The target is a DUF309 domain-containing protein, or possibly one domain of it: MVSDLVDPSEYESLYLAGIQKFNECDYYESHEVWEELWTEYRGPSRKFYQGLIQAAVALYHFGNGNIRGARKLHGSVHGYLEPYGAYYLGLHLNQFLDAFDECLKEVAASTEDFPKIDLDPETLPEIHLDPPPPTTSSAANE

The starting design is an 85-residue minibinder: PPSMSRSERRRELFARQQARREARRKKKYSVEEVKDFLRRLKGSGISEDRFEMMILHFLFILNLDQFDEEEEEEIERAIKELEAQ

The site is largely helical. Binder helix 1 lays arginines against target Asp26, Asp120 and Glu126, and Phe14 against target Leu119, Pro121 and Leu124. Helix 3 runs from target Trp38 to Tyr28 and His61, while helix 4 meets target Arg68 and Phe114. Every structure here, and every gain, loss or tie, comes from computation rather than measurement.

## Mutant 1: positions 6, 7, 56

With tyrosines in place of Arg6 and Ser7, and methionine in place of Leu56, predicted binding is essentially unchanged. The original residues contact target Glu126, Glu122 and the Gln54/Leu73 pair, respectively. The mutant cannot be placed reliably, so the baseline stands and we learn little.

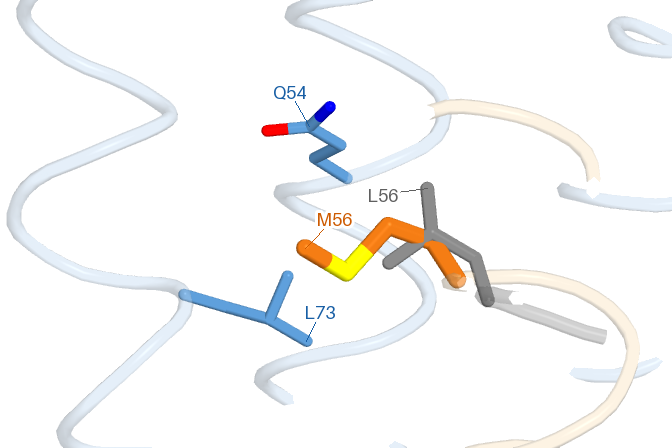
Methionine (orange) in place of Leu56 (gray), with target Gln54 and Leu73 (blue). Here and below, any dashes link polar atoms that lie close in one sampled model; the text follows the consensus of the predictions, so the two can differ.

## Mutant 2: positions 24, 52, 76

Methionine in place of Arg24, arginine in place of Glu52 and glutamine in place of Glu76 together rank lower. Giving up Glu76's salt bridge to target Arg68 may hurt, as may disturbing contacts with target Tyr28 and Tyr80, but the pose is too uncertain to tell.

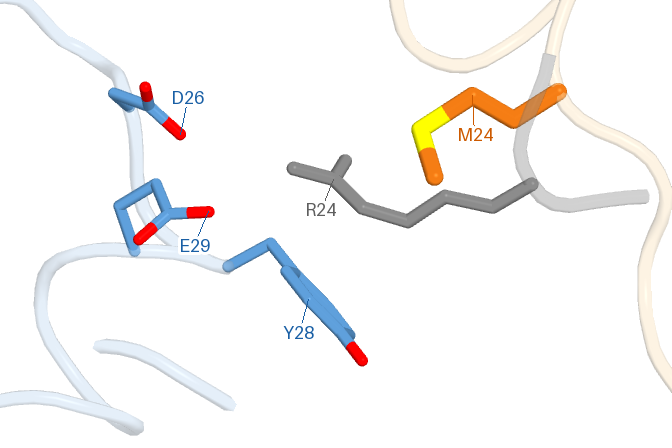
Methionine in place of Arg24, with target Asp26, Tyr28 and Glu29.

## Mutant 3: positions 17, 56, 73

Alanine in place of Gln17, histidine in place of Leu56 and leucine in place of Glu73 improve predicted binding, and all enter the baseline. Ala17 keeps target Asp26 but loses Cys25, and His56 retains leucine's partners. Where Glu73 grazed target Arg68, Leu73 packs against target Phe114, a plausible hydrophobic gain, though no replacement is isolated.

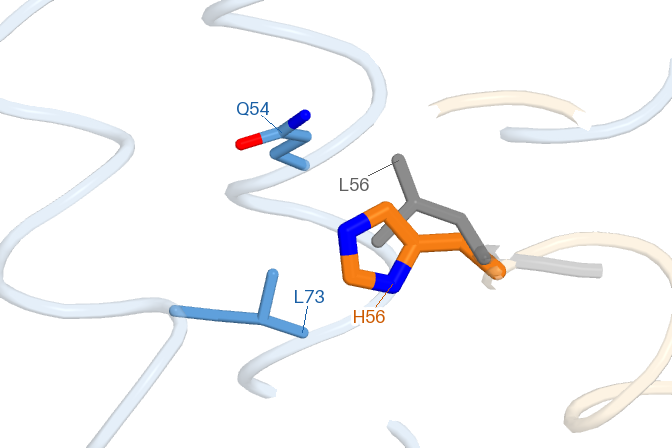
Histidine in place of Leu56, with target Gln54 and Leu73.

## Mutant 4: positions 20, 60

Lysine in place of Arg20 and histidine in place of Phe60 leave predicted binding about level, and neither is kept. Lysine preserves the salt bridge to target Asp26. Phe60 by now sits against target Tyr28, His31, Val57 and Tyr60, and histidine holds all but Val57.

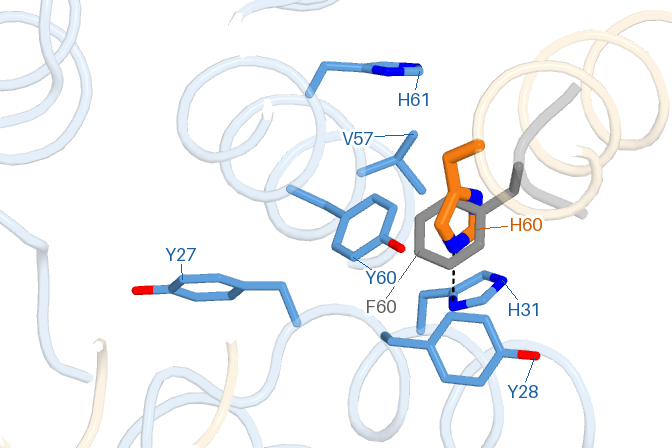
Histidine in place of Phe60, with target Tyr28, His31, Val57 and Tyr60.

## Mutant 5: position 60

Alanine in place of Phe60 ranks higher and becomes the baseline. It gives up target His31 and Val57 but still touches Tyr28 and Tyr60, and its backbone hydrogen-bonds to the latter. Binder Arg50 also reaches the backbone of target Thr39. Perhaps shedding the ring lets helix 3 seat better.

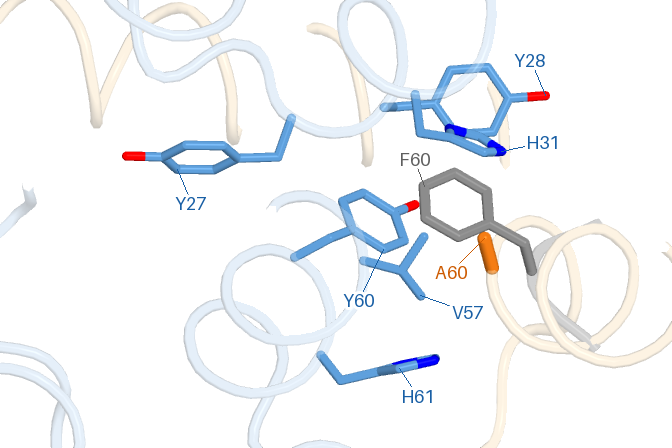
Alanine in place of Phe60, with target Tyr28, His31, Val57 and Tyr60.

## Mutant 6: positions 7, 56, 69

With lysine in place of Ser7, tryptophan in place of His56 and phenylalanine in place of Glu69, predicted binding is sharply reduced. Hydrogen bonds from position 7 to target Glu122 and from 56 to target Gln54 disappear, the tryptophan reaching toward target His61, Gly69 and Lys72. Position 69 stays on target Phe114. Any of the three could be responsible.

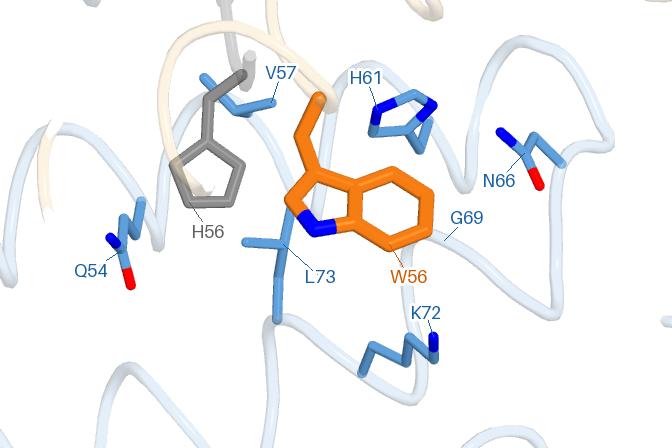
Tryptophan in place of His56, with target Gln54, His61, Gly69, Lys72 and Leu73.

## Mutant 7: positions 7, 65

Aspartate in place of Ser7 plus phenylalanine in place of Asp65 ranks far lower. Ser7 hydrogen-bonds to target Glu122, which might repel an aspartate, while loop residue Asp65 has no regular partner. With no dependable pose, that remains conjecture.

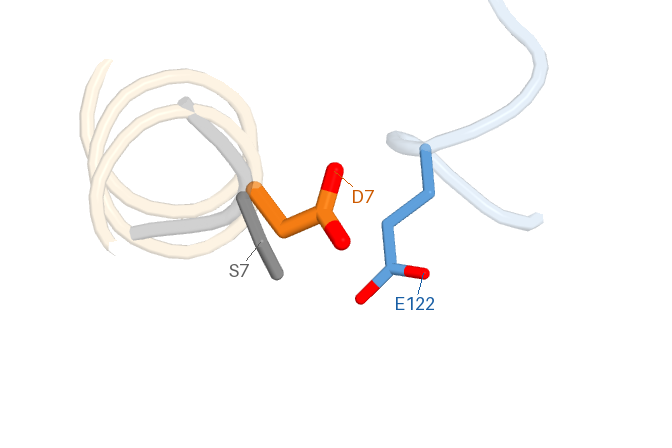
Aspartate in place of Ser7, with target Glu122.

## Mutant 8: position 69

On its own, phenylalanine in place of Glu69 greatly reduces predicted binding. The ring keeps target Phe114 and adds Asp113, but binder Asp49 loses target Trp38 and Arg46, and Arg50 loses target Thr39. The added bulk may shift the whole binder, and could alone account for mutant 6.

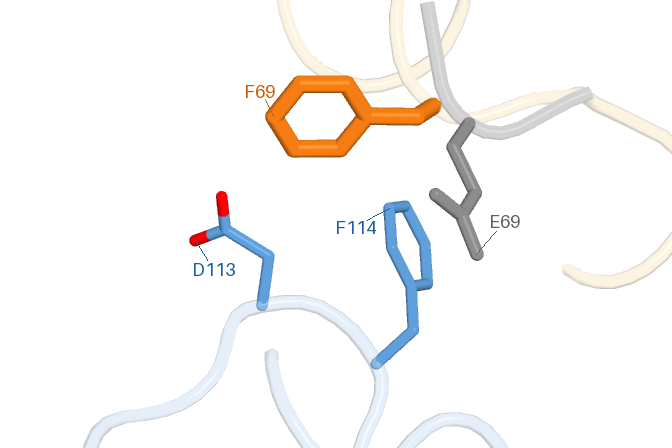
Phenylalanine in place of Glu69, with target Asp113 and Phe114.

## Mutant 9: positions 52, 72

Leucine in place of Glu52 and tyrosine in place of Glu72 rank higher, and both join the baseline. Position 52 surrenders hydrogen bonds to target Gln54 and Tyr80. Tyr72 keeps target Phe114, adds packing against Arg68 and Asn66, and hydrogen-bonds to Asn66. A ring with a polar tip suits this mixed surface, though the two replacements cannot be separated.

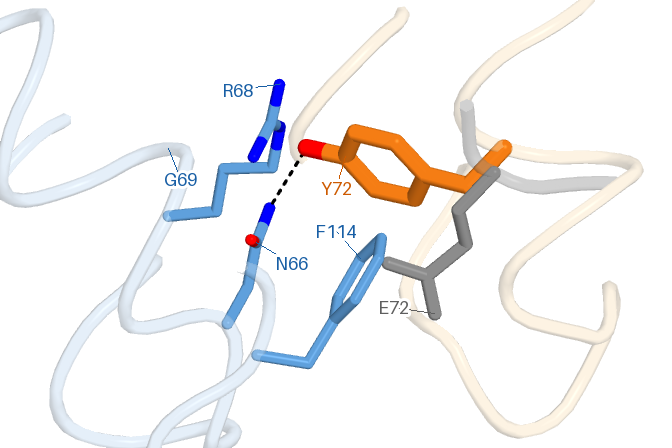
Tyrosine in place of Glu72, with target Asn66, Arg68 and Phe114.

## Mutant 10: positions 10, 24

Predicted binding is reduced by tyrosine in place of Arg10 and glutamate in place of Arg24. Arg10 bonds to target Glu126 and the backbone of Asn23, Leu124 and Pro125. Tyrosine instead packs against target Cys25, Pro121 and Leu124, apparently displacing binder Phe14 from the last two. Glu24 forfeits salt bridges to target Asp26 and Glu29, so both acidic patches lose a positive partner.

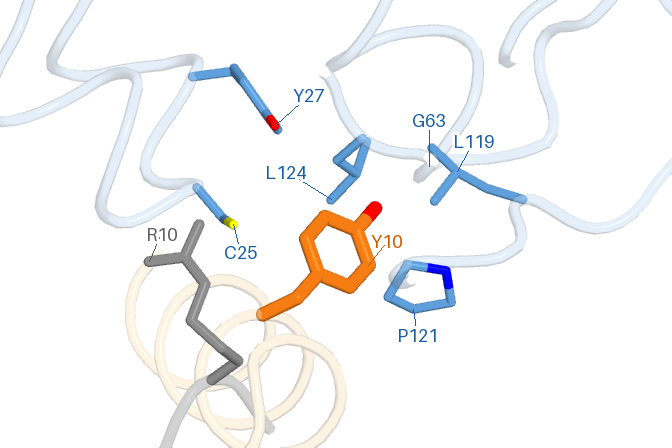
Tyrosine in place of Arg10, with target Cys25, Pro121 and Leu124, the old binder superposed on the new pose.

## Mutant 11: positions 61, 83

With asparagine in place of Ile61 and methionine in place of Glu83, the design ranks higher and becomes the baseline. Ile61 no longer has a stable contact, whereas asparagine packs against and hydrogen-bonds to target Tyr28. That may outweigh the lost bond from binder His57 to target His31. Neither residue at 83 engages the target consistently.

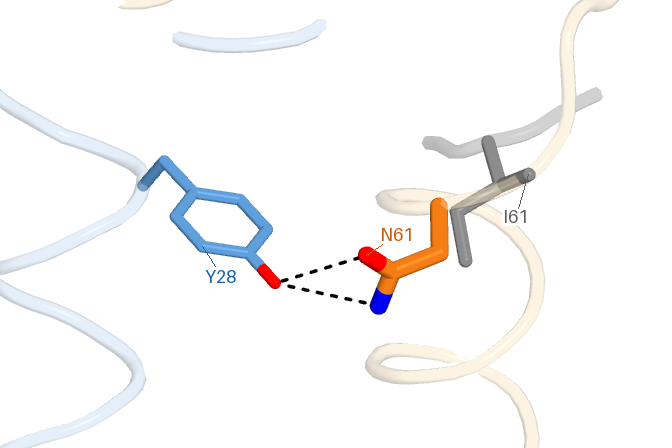
Asparagine in place of Ile61, with target Tyr28.

## Mutant 12: positions 21, 28

Asparagine in place of Arg21 and aspartate in place of Lys28 improve predicted binding, and both carry forward. The shorter amide keeps the hydrogen bond to target Asn64 and adds one to Tyr60, while binder Arg11 gains a salt bridge to target Asp120. Position 28 has no lasting contact either way, so any contribution is presumably indirect.

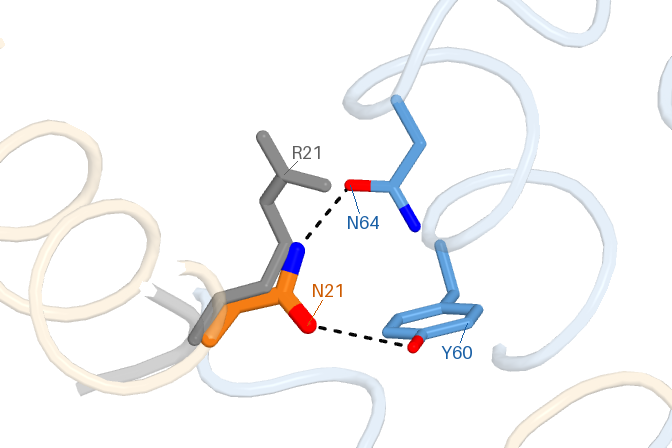
Asparagine in place of Arg21, with target Tyr60 and Asn64.

## Mutant 13: positions 9, 69

Asparagine in place of Arg9 with tyrosine in place of Glu69 ranks much lower. Position 9 stays out of the interface, and 69 still touches target Phe114. As in mutant 8, binder Asp49 loses its salt bridge to target Arg46, again suggesting that a ring at 69 unsettles distant contacts.

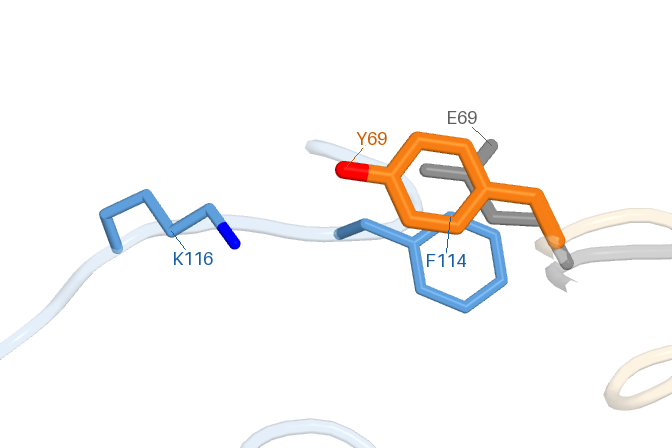
Tyrosine in place of Glu69, with target Phe114 and Lys116.

## Mutant 14: positions 20, 53, 65

Lysine in place of Arg20, isoleucine in place of Met53 and phenylalanine in place of Asp65 reduce predicted binding steeply. Lys20 still pairs with target Asp26 but approaches target Lys21. The branched isoleucine keeps target Glu35, Trp38 and Gln50 yet misses target Ile53, perhaps for lack of reach, and binder Asp49 loses its partners. Phe65 finds none; it also appeared in mutant 7, so it remains a suspect.

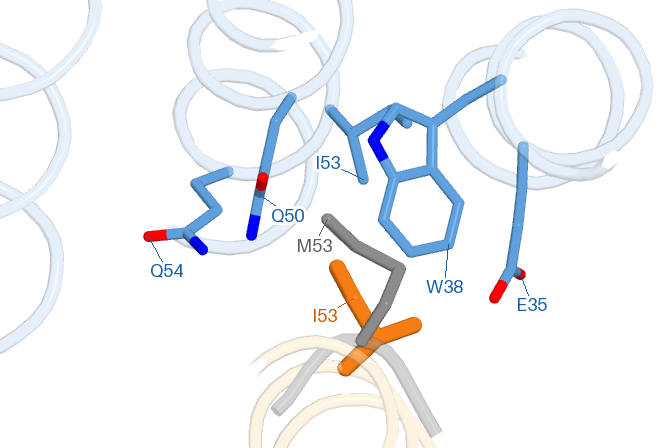
Isoleucine in place of Met53, with target Glu35, Trp38, Gln50 and Ile53.

## Mutant 15: position 64

Serine in place of Leu64 ranks lower. This loop leucine only brushes target His61 and Asn66, and serine makes no persistent contact. So small a difference hardly explains the result; leucine may also support the binder's own loop.

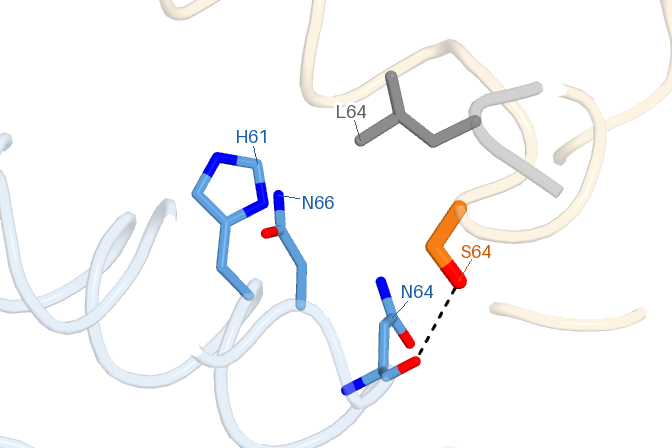
Serine in place of Leu64, with target His61, Asn64 and Asn66.

## Mutant 16: position 57

Phenylalanine in place of His57 leaves predicted binding greatly reduced. Histidine hydrogen-bonds to target Glu32 and Glu35, which phenylalanine's side chain cannot do. It packs against target Tyr28, His31 and Tyr60 instead, and binder Asn21 loses both its hydrogen bonds. New polar contacts elsewhere apparently fail to compensate.

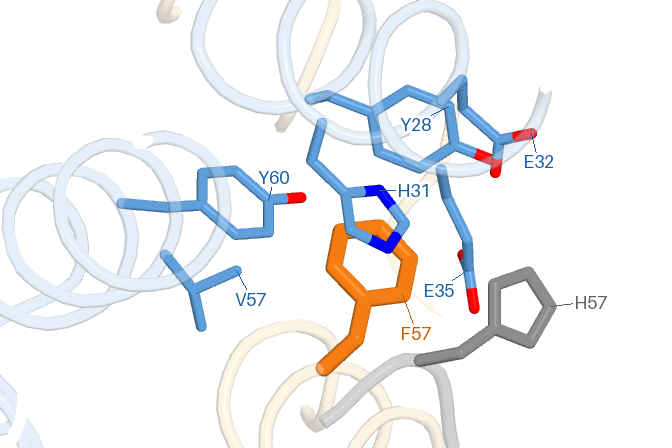
Phenylalanine in place of His57, with target Tyr28, His31, Glu32, Glu35 and Tyr60.

## Mutant 17: positions 11, 73

Lysine in place of Arg11 and glutamine in place of Leu73 rank far lower. Arginine's broad guanidinium bridges target Asp120 and Glu122, while lysine holds only Glu122. Glutamine keeps target Phe114 but loses Arg68, and binder His56 drops its hydrogen bond to target Gln54. Either replacement could be costly.

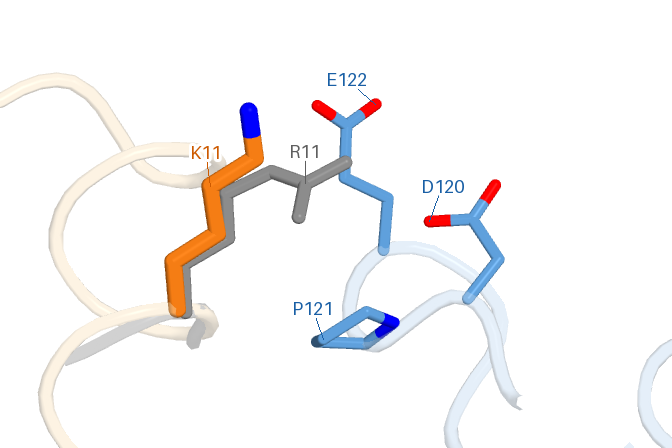
Lysine in place of Arg11, with target Asp120, Pro121 and Glu122.

## The final design

The best design is mutant 12, which combines the replacements of mutants 3, 5, 9, 11 and 12 and ranks far above the start, with a confidently predicted interface: PPSMSRSERRRELFARAQARNEARRKKDYSVEEVKDFLRRLKGSGISEDRFLMMIHHFLANLNLDQFDEEEYLEIERAIKELMAQ

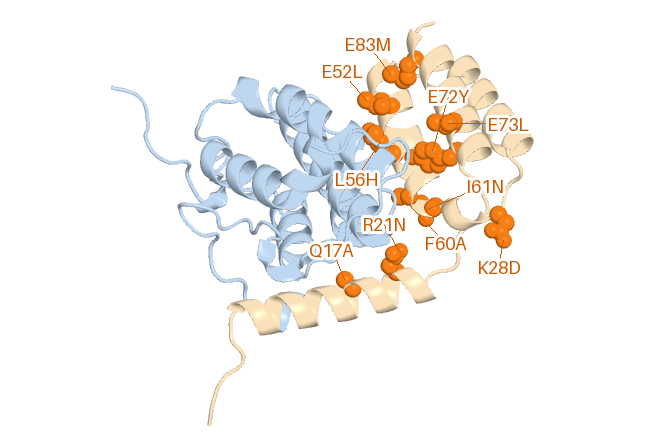
The final complex, with the target pale blue, the binder pale orange and side chains differing from the start as orange spheres.

Along binder helix 1, the predictions favor arginines at 10 and 11 for the target's acidic Asp120–Glu126 loop, Phe14 on that loop's hydrophobic residues, and a positive charge at 20 for target Asp26. Asparagines at 21 and 61 supply hydrogen bonds to target Tyr60 and Tyr28.

On helix 3, single replacements support a small side chain at 60 and a hydrogen-bonding histidine at 57. Asp49 and Met53 hold the patch around target Trp38, and His56 meets target Gln54. Beyond that helix, the predictions favor keeping Leu64 and Glu69, with Tyr72 and Leu73 against target Arg68 and Phe114, though those last two were changed only alongside other residues.

Avoid aromatic rings at 57 that cannot hydrogen-bond, and phenylalanine or tyrosine at 69. On weaker evidence, avoid phenylalanine at 65 and removing the arginines at 10, 11 and 24.